# Interface mutations in a minibinder against ammonia monooxygenase

Target, ammonia monooxygenase (possibly a single domain): MQLGSKLRGLQGGRVGFMCPGCGTMHQVTVEGQGRPRWEWNGDADAPTFSPSVLVTWPDPDAPGANLATCHSFVRDGRIQFLGDCTHALAGQTVDLPDFYPAQKGANP

Starting minibinder, 68 residues: MKVYTYVFNLSDGDTAYVQAVMKNGKLVQLQILFDKEDLFPIIDFNKKISLKDLEKFAKEVVDEIKAQ

Predicted complex (target, then binder):
Amino acid sequence: MQLGSKLRGLQGGRVGFMCPGCGTMHQVTVEGQGRPRWEWNGDADAPTFSPSVLVTWPDPDAPGANLATCHSFVRDGRIQFLGDCTHALAGQTVDLPDFYPAQKGANP
Amino acid sequence: MKVYTYVFNLSDGDTAYVQAVMKNGKLVQLQILFDKEDLFPIIDFNKKISLKDLEKFAKEVVDEIKAQ
């Protein structure tokens, strides 16, 4: 279920948002029994989540290594990427895009 | 890492939005949003696959999950 302009409600007490850095949806658990847990300000148009959001993609051919890392703070509807991100928006702060599943993802 | 998006309209009226994460000719992850179900499975892979076969494989995974 879409929540305001920027969030997607998901089963298991989770909400998702589109990450403009890595081109995937990130999700955080904000209620229920799931772990780890984030605090959410309850605003679907200008969301804040605490603490930071870290998403990694493990390298299947090199245990203990990652193919990619996306590390961010989401505050007041903006996403601040930390410098350890492996994508082009590392170290930048940008607005979260509108969440819209009909938007095409990255093209090849 | 590159992300490819597919949209499948399913026979039960649901829509699956798939993000396929590729690196170096391998599928490493599928992220699948089932729109009516509010369900978002993330599945890890280590599968060598060409881009021409990727959409068909993604659909097979989607159908397999729906059959459960």

The starting binder meets the target with three strands and several loops. At the centre, its strands lie against target Gly23, Thr24 and Met25. On one flank, binder Leu33 and the acidic loop after it face target Arg8, Leu10, Gln11 and Phe99. On the other, binder residues reach target Trp57, Pro60, Asp61 and Leu67.

All structures and outcomes here are computed predictions, and none is an experimental measurement. Each mutant is compared with the working design, the best sequence up to that point.

## The central strands and the pocket beside target Leu10

Val3 to Thr, in the binder's first strand, leaves the prediction essentially unchanged. Valine rests against target Thr24, whereas the similarly sized threonine only grazes Cys22, Gly23 and Thr24 and makes no hydrogen bond to them. Binder Val28 also loses contact with target Pro60. The mutation is not kept.

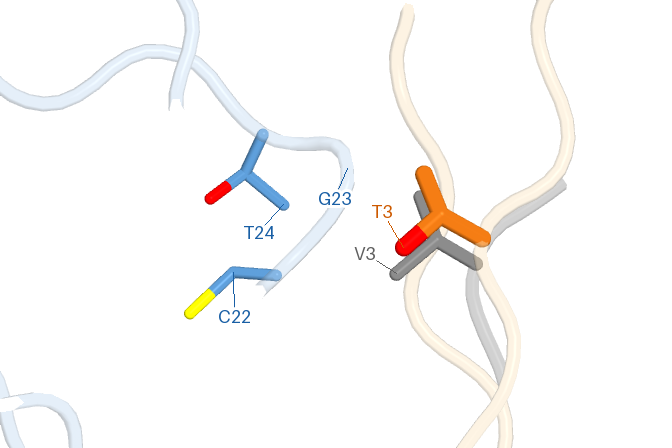
Val3 to Thr, with the old side chain in gray, the new one in orange, and target Cys22, Gly23 and Thr24 in blue. Here and below, any dashes link polar atoms that lie close in one sampled model; only those that persist from model to model count as bonds in the text.

Phe40 to Asn, in a binder loop, gives a predicted loss. The phenyl ring lies against target Leu10, Met25 and Gln27. Asparagine still touches Leu10 and Met25 and forms hydrogen bonds with target Arg14 and Gln27, but these apparently do not make up for a large nonpolar surface beside hydrophobic side chains.

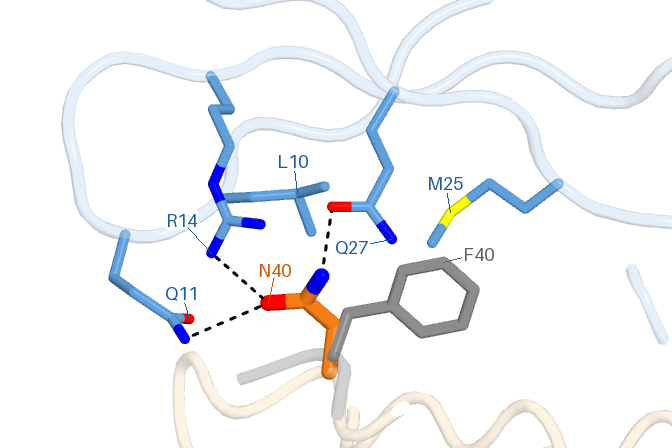
Phe40 to Asn among target Leu10, Arg14, Met25 and Gln27.

Changing the same residue, Phe40, to Asp is also a predicted loss. Aspartate touches target Leu10, bonds to the Gln11 backbone and forms a salt bridge with Arg14, but it leaves Met25 and Gln27, and nearby backbone hydrogen bonds rearrange. Hydrophobic coverage seems to matter more here than added polar pairing, and Phe40 stays.

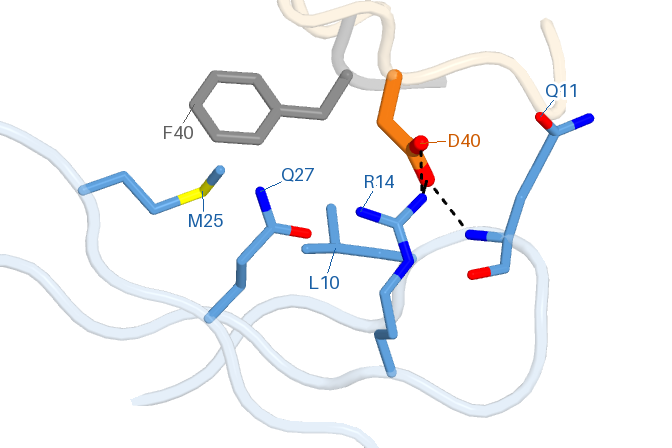
Phe40 to Asp with target Leu10, Gln11, Arg14, Met25 and Gln27.

Val21 to Pro, in the binder's second strand, produces a predicted gain. Both residues merely brush target Thr24 and Trp57, so local contacts do not explain it. Elsewhere, binder Tyr4 meets target Ala106, and binder Thr5 and Lys23 bond to the backbones of target Gln103 and Leu67, respectively, while binder Val28 leaves target Pro60. Proline restricts the backbone and may adjust how the sheet sits. Pro21 enters the working design.

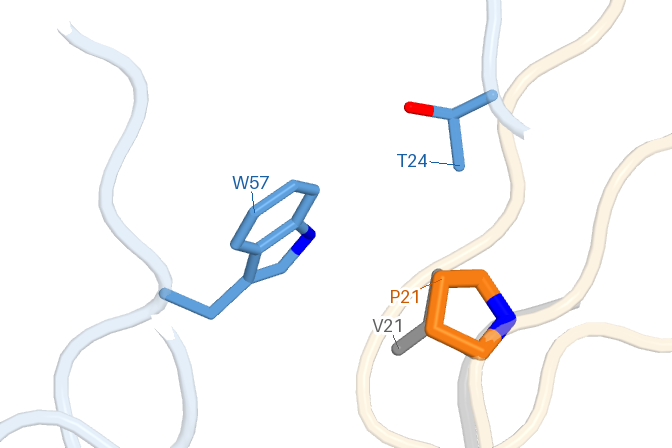
Val21 to Pro beside target Thr24 and Trp57.

A mutant combining Tyr4 to Trp, Gln19 to Phe and Glu37 to Asp brings a predicted gain. In the first strand, Trp4 contacts target Asn107 where tyrosine met Ala106. In the second, Phe19 gives up glutamine's hydrogen bonds to the target backbone at Gly23 and Met25, keeps Thr24 and adds Met18, a suitable partner for an aromatic ring. Loop residue 37 retains its backbone bond to target Gln11. Added nonpolar contact is a plausible cause, but this mutant cannot assign credit to any one mutation. All three are carried forward.

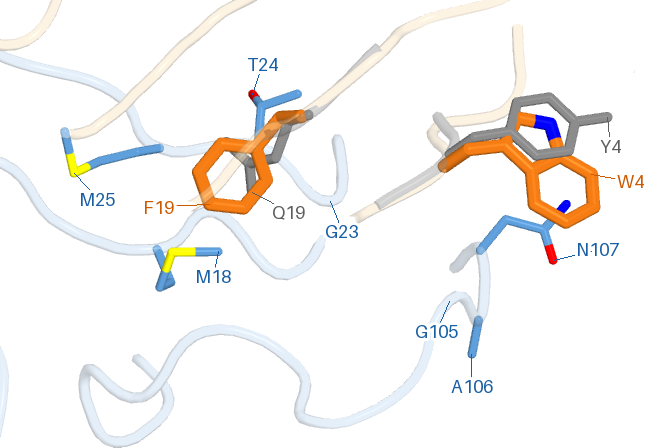
Gln19 to Phe and Tyr4 to Trp, with target Met18, Thr24, Ala106 and Asn107.

## The flanks at target Asp61 and Arg8

Asn46 to Phe, in a binder loop, causes a large predicted loss. Asparagine sits against target Pro60 and hydrogen-bonds to Asp61, while the mutant cannot be placed reliably on the target. A bulky ring unable to make that bond probably suits the neighbouring carboxylate poorly.

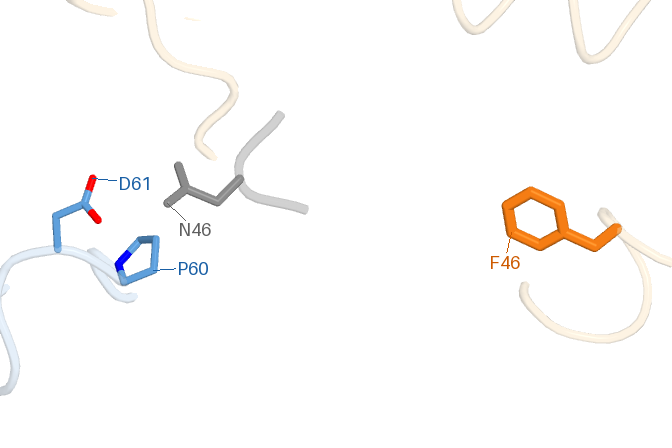
Asn46 to Phe, laid onto the earlier design's pose, near target Pro60 and Asp61.

Asp38 to Met, in the binder's acidic loop, makes no appreciable predicted difference. The salt bridge to target Arg8 and the bond to the backbone of target Met1 disappear. Methionine nevertheless lies against target Met1, Gly9 and Leu10 and keeps the main-chain pairing with Gln11. Binder Tyr17 also leaves target Pro101, and binder Asp35 loses its backbone bond to Arg8. The charge at position 38 appears dispensable, though the working design retains aspartate.

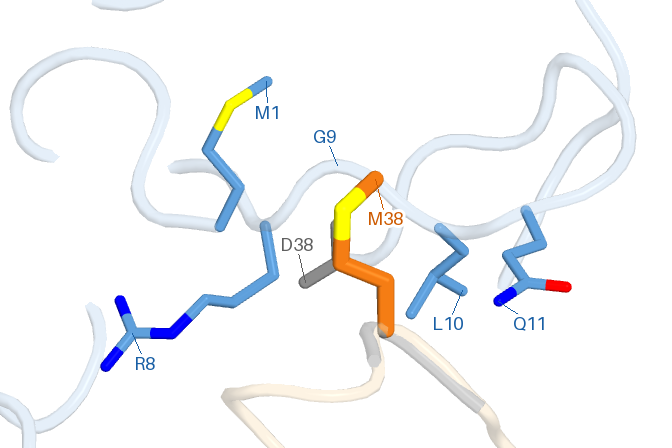
Asp38 to Met with target Met1, Arg8, Gly9, Leu10 and Gln11.

Together, Val3 to Trp, Pro21 to Ile and Asp37 to Pro give a large predicted loss. Trp3 spreads across target Gly23, Thr24 and Pro108, Ile21 has no persistent partner, and Pro37 preserves the backbone bond to target Gln11. Removing the previously favorable Pro21 may contribute, as may extra bulk in the first strand or a stiffer loop, but the contacts do not identify a cause.

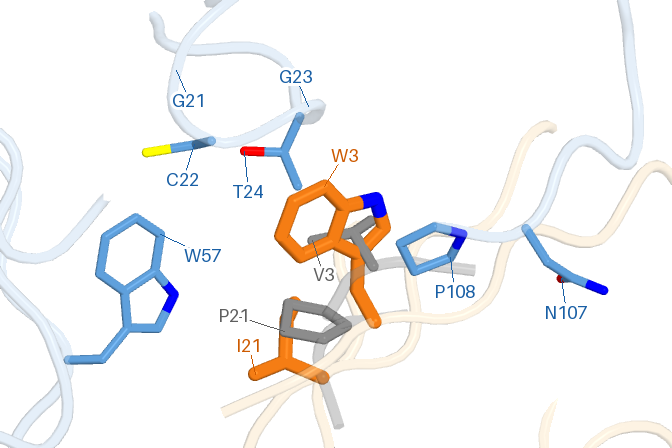
Val3 to Trp and Pro21 to Ile near target Gly23, Thr24, Trp57 and Pro108.

Leu33 to Glu, in the binder's third strand, results in a large predicted loss. In the working design, leucine nestles against target Arg8, Met25 and Phe99; with glutamate, no dependable binding arrangement emerges. Although a carboxylate could in principle pair with Arg8, burying it beside methionine and phenylalanine is likely to be costly.

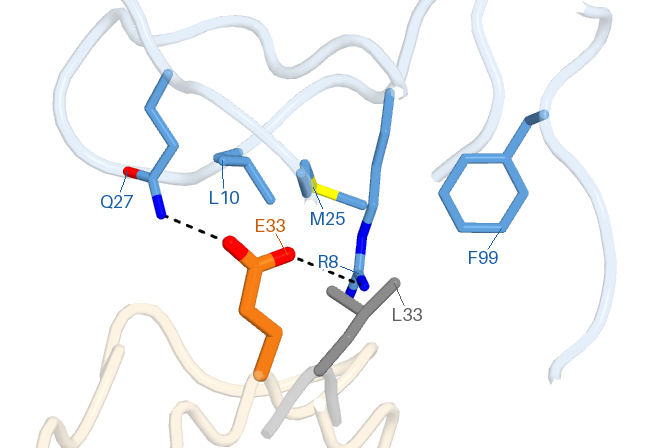
Leu33 to Glu with target Arg8, Met25 and Phe99.

## The target backbone from Cys22 to Met25

Val3 to Thr, now made in the design carrying Trp4, Phe19, Pro21 and Asp37, yields a predicted gain. Where valine only contacts target Thr24, threonine lies against Gly23 and Thr24 and hydrogen-bonds to the Cys22 backbone. Binder Pro21 also settles onto target Thr24, binder Val28 reaches target Trp57, and binder Gln31 bonds to the backbone of target Met25. The same mutation is neutral in the starting design, which suggests that the intervening changes bring the hydroxyl within reach of a partner. Thr3 joins the working design.

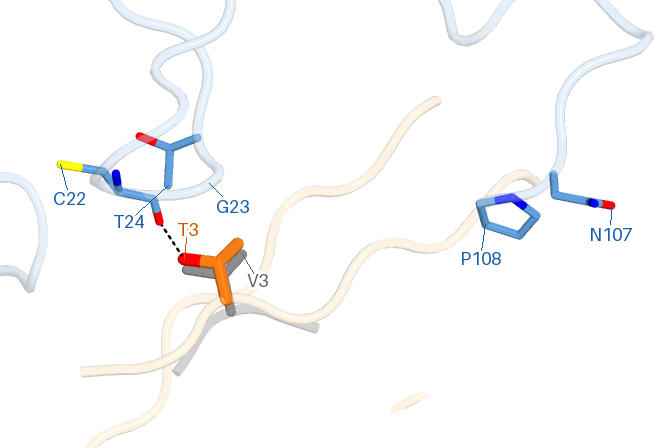
Val3 to Thr with target Cys22, Gly23, Thr24, Asn107 and Pro108.

## The binder's third strand and adjoining loops

The combination of Lys26 to Arg, Leu33 to Ile and Phe40 to Asn shows a large predicted loss. Loop residue Lys26 forms a salt bridge with target Asp61, but arginine holds no stable contact. Ile33 keeps target Arg8 and Phe99 and adds Met25, while Asn40 keeps Leu10 and trades Met25 and Gln27 for a bond to Arg14. Binder Phe19 leaves target Thr24, and binder Asp35 and Asp37 lose their backbone bonds to the target. Asn40 is unfavorable alone in the starting design and probably contributes, but the share of each mutation is unresolved.

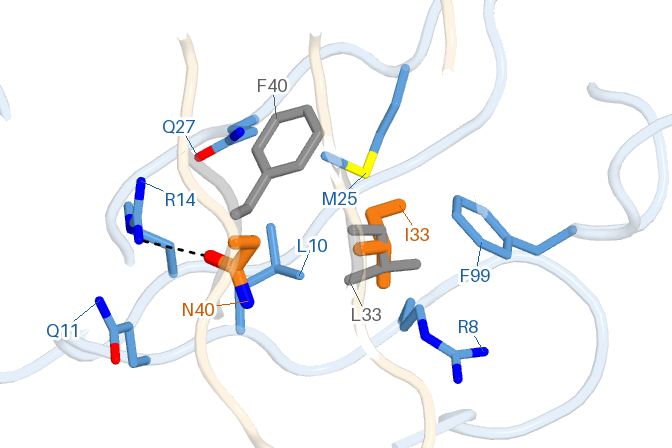
Phe40 to Asn and Leu33 to Ile among target Arg8, Leu10, Arg14, Met25 and Phe99.

Mutating binder Met1 to Ser, Phe34 to Thr and Asp38 to Arg leads to a large predicted loss. Beforehand, the binder's terminal methionine covers target Trp57 and Ala68, Phe34 in the third strand skims target Arg8, and Asp38 pairs with that arginine. The mutant's position on the target is too uncertain to assign new contacts. Lost hydrophobic coverage, an altered strand and repulsion between arginines are all possible explanations.

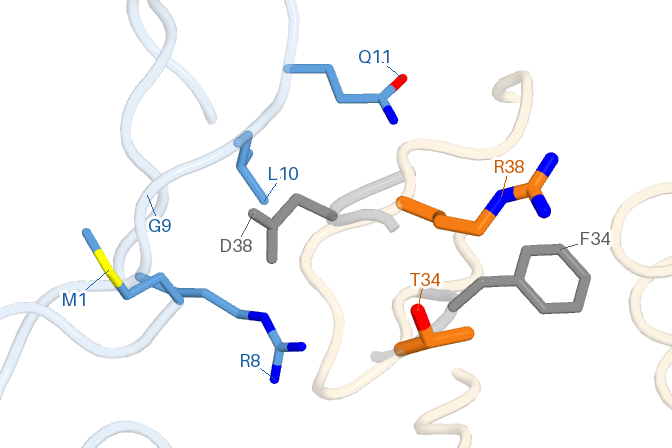
Asp38 to Arg and Phe34 to Thr near target Met1, Arg8, Leu10 and Gln11.

With Asp38 to Gln, the prediction stays about level. Like methionine, glutamine touches target Met1, Gly9 and Leu10 and preserves the main-chain pairing with Gln11, without a salt bridge to Arg8. Binder Phe19 and Leu33 pick up target Met25, and binder Asp35 exchanges its backbone bond to Arg8 for packing contact. A neutral side chain again seems adequate, and Asp38 remains in place.

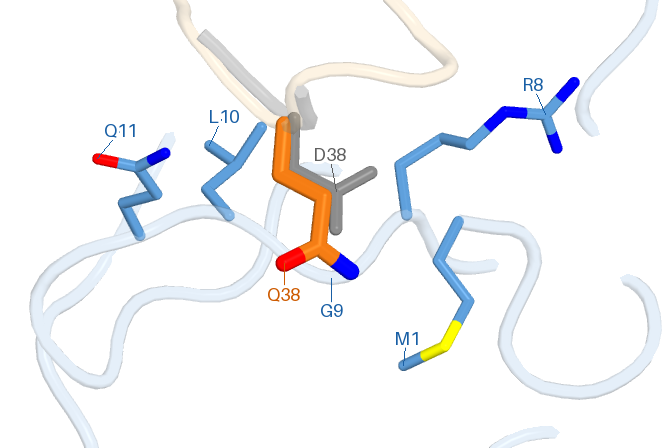
Asp38 to Gln with target Met1, Arg8, Gly9, Leu10 and Gln11.

Leu33 to Trp incurs a large predicted loss. Tryptophan retains leucine's partners, target Arg8 and Phe99, and adds Met25. However, binder Pro21 parts from target Thr24, and the hydrogen bonds from binder Gln31 to target Met25 and from the binder Asp35 backbone to target Arg8 vanish. The indole may be too large for the space, displacing other parts of the interface.

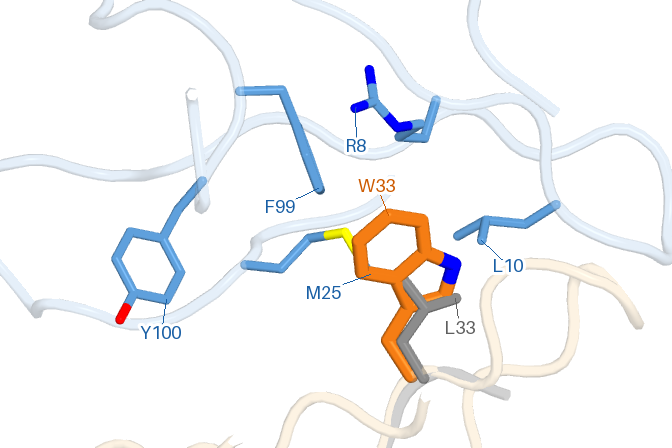
Leu33 to Trp among target Arg8, Leu10, Met25, Phe99 and Tyr100.

Asp37 to Glu, which restores the binder's original loop residue, is predicted to be neutral. Either residue bonds to target Gln11 through its own backbone, which may explain why side-chain length matters little, even though binder Pro21 loses target Thr24 and binder Asp38 loses target Gly9. The gain that accompanied Asp37 therefore more likely comes from Trp4, Phe19 or both. The working design keeps Asp37.

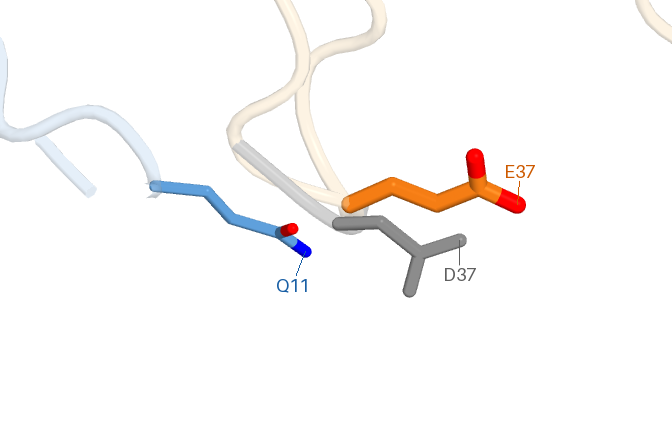
Asp37 to Glu beside target Gln11.

For Leu33 to Lys, the outcome is a predicted loss. Lysine leaves target Arg8 and Phe99 and touches Leu10 instead. Binder Asp35 loses both its salt bridge and its backbone bond to Arg8, and binder Asp37 its bond to target Gln11. A positive charge probably fits poorly in a largely nonpolar site bordered by arginine.

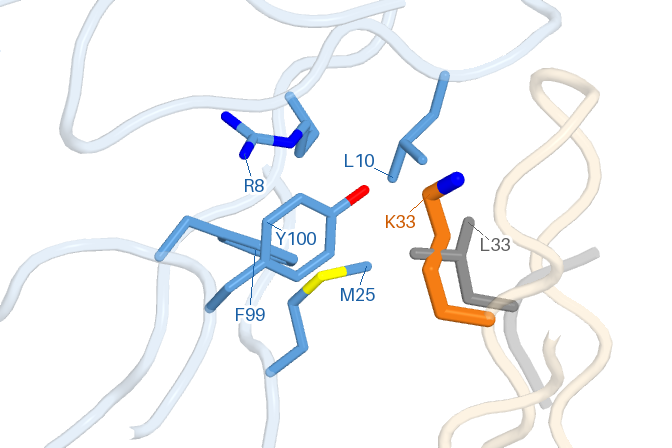
Leu33 to Lys with target Arg8, Leu10, Met25 and Phe99.

Gln31 to Ser, in the binder's third strand, gives a large predicted loss. Glutamine lies along target Thr24 and hydrogen-bonds to the Met25 backbone, whereas the serine mutant has no well-defined placement. Serine is also polar, but is probably too short to supply either interaction.

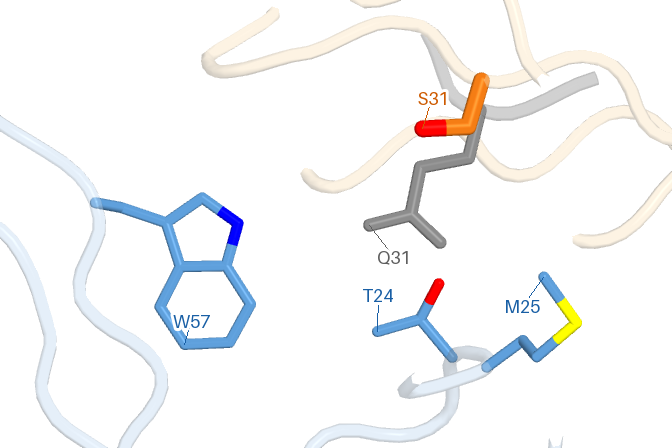
Gln31 to Ser near target Thr24, Met25 and Trp57.

## The whole interface

The best design carries Val3 to Thr, Tyr4 to Trp, Gln19 to Phe, Val21 to Pro and Glu37 to Asp. It shows a large predicted gain over the start, and its interface is modelled with confidence.

Final sequence: MKTWTYVFNLSDGDTAYVFAPMKNGKLVQLQILFDKDDLFPIIDFNKKISLKDLEKFAKEVVDEIKAQ

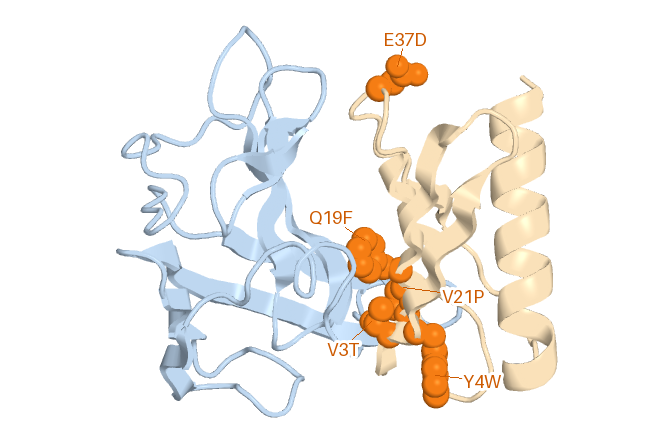
The final complex, with the target in pale blue, the binder in pale orange, and side chains that differ from the start as orange spheres.

At the centre, the predictions favor a binder that packs around target Thr24 and hydrogen-bonds to the adjacent backbone. Binder Gln31 supplies a long polar side chain, Pro21 is preferred to valine, and the small hydroxyl-bearing Thr3 helps once the other retained mutations are present. The aromatic residues Trp4 and Phe19 are favored jointly, with their separate contributions unknown.

Near target Arg8 and Leu10, the predictions favor a medium-sized aliphatic residue, leucine, at binder position 33 and a hydrophobic ring at position 40. Binder positions 37 and 38 hold target Gln11 through their backbones and are more permissive, accepting Asp or Glu at 37 and Asp, Met or Gln at 38. On the opposite flank, the favored design offers Asn46 and Lys26 to target Asp61 and covers target Trp57 with its own Met1, although Lys26 and Met1 are only altered alongside other mutations.

The changes to avoid in the binder, according to the predictions, are a charge of either sign or a bulky ring at position 33, a small polar or acidic residue at 40, a much shorter side chain at 31, and a nonpolar ring at 46.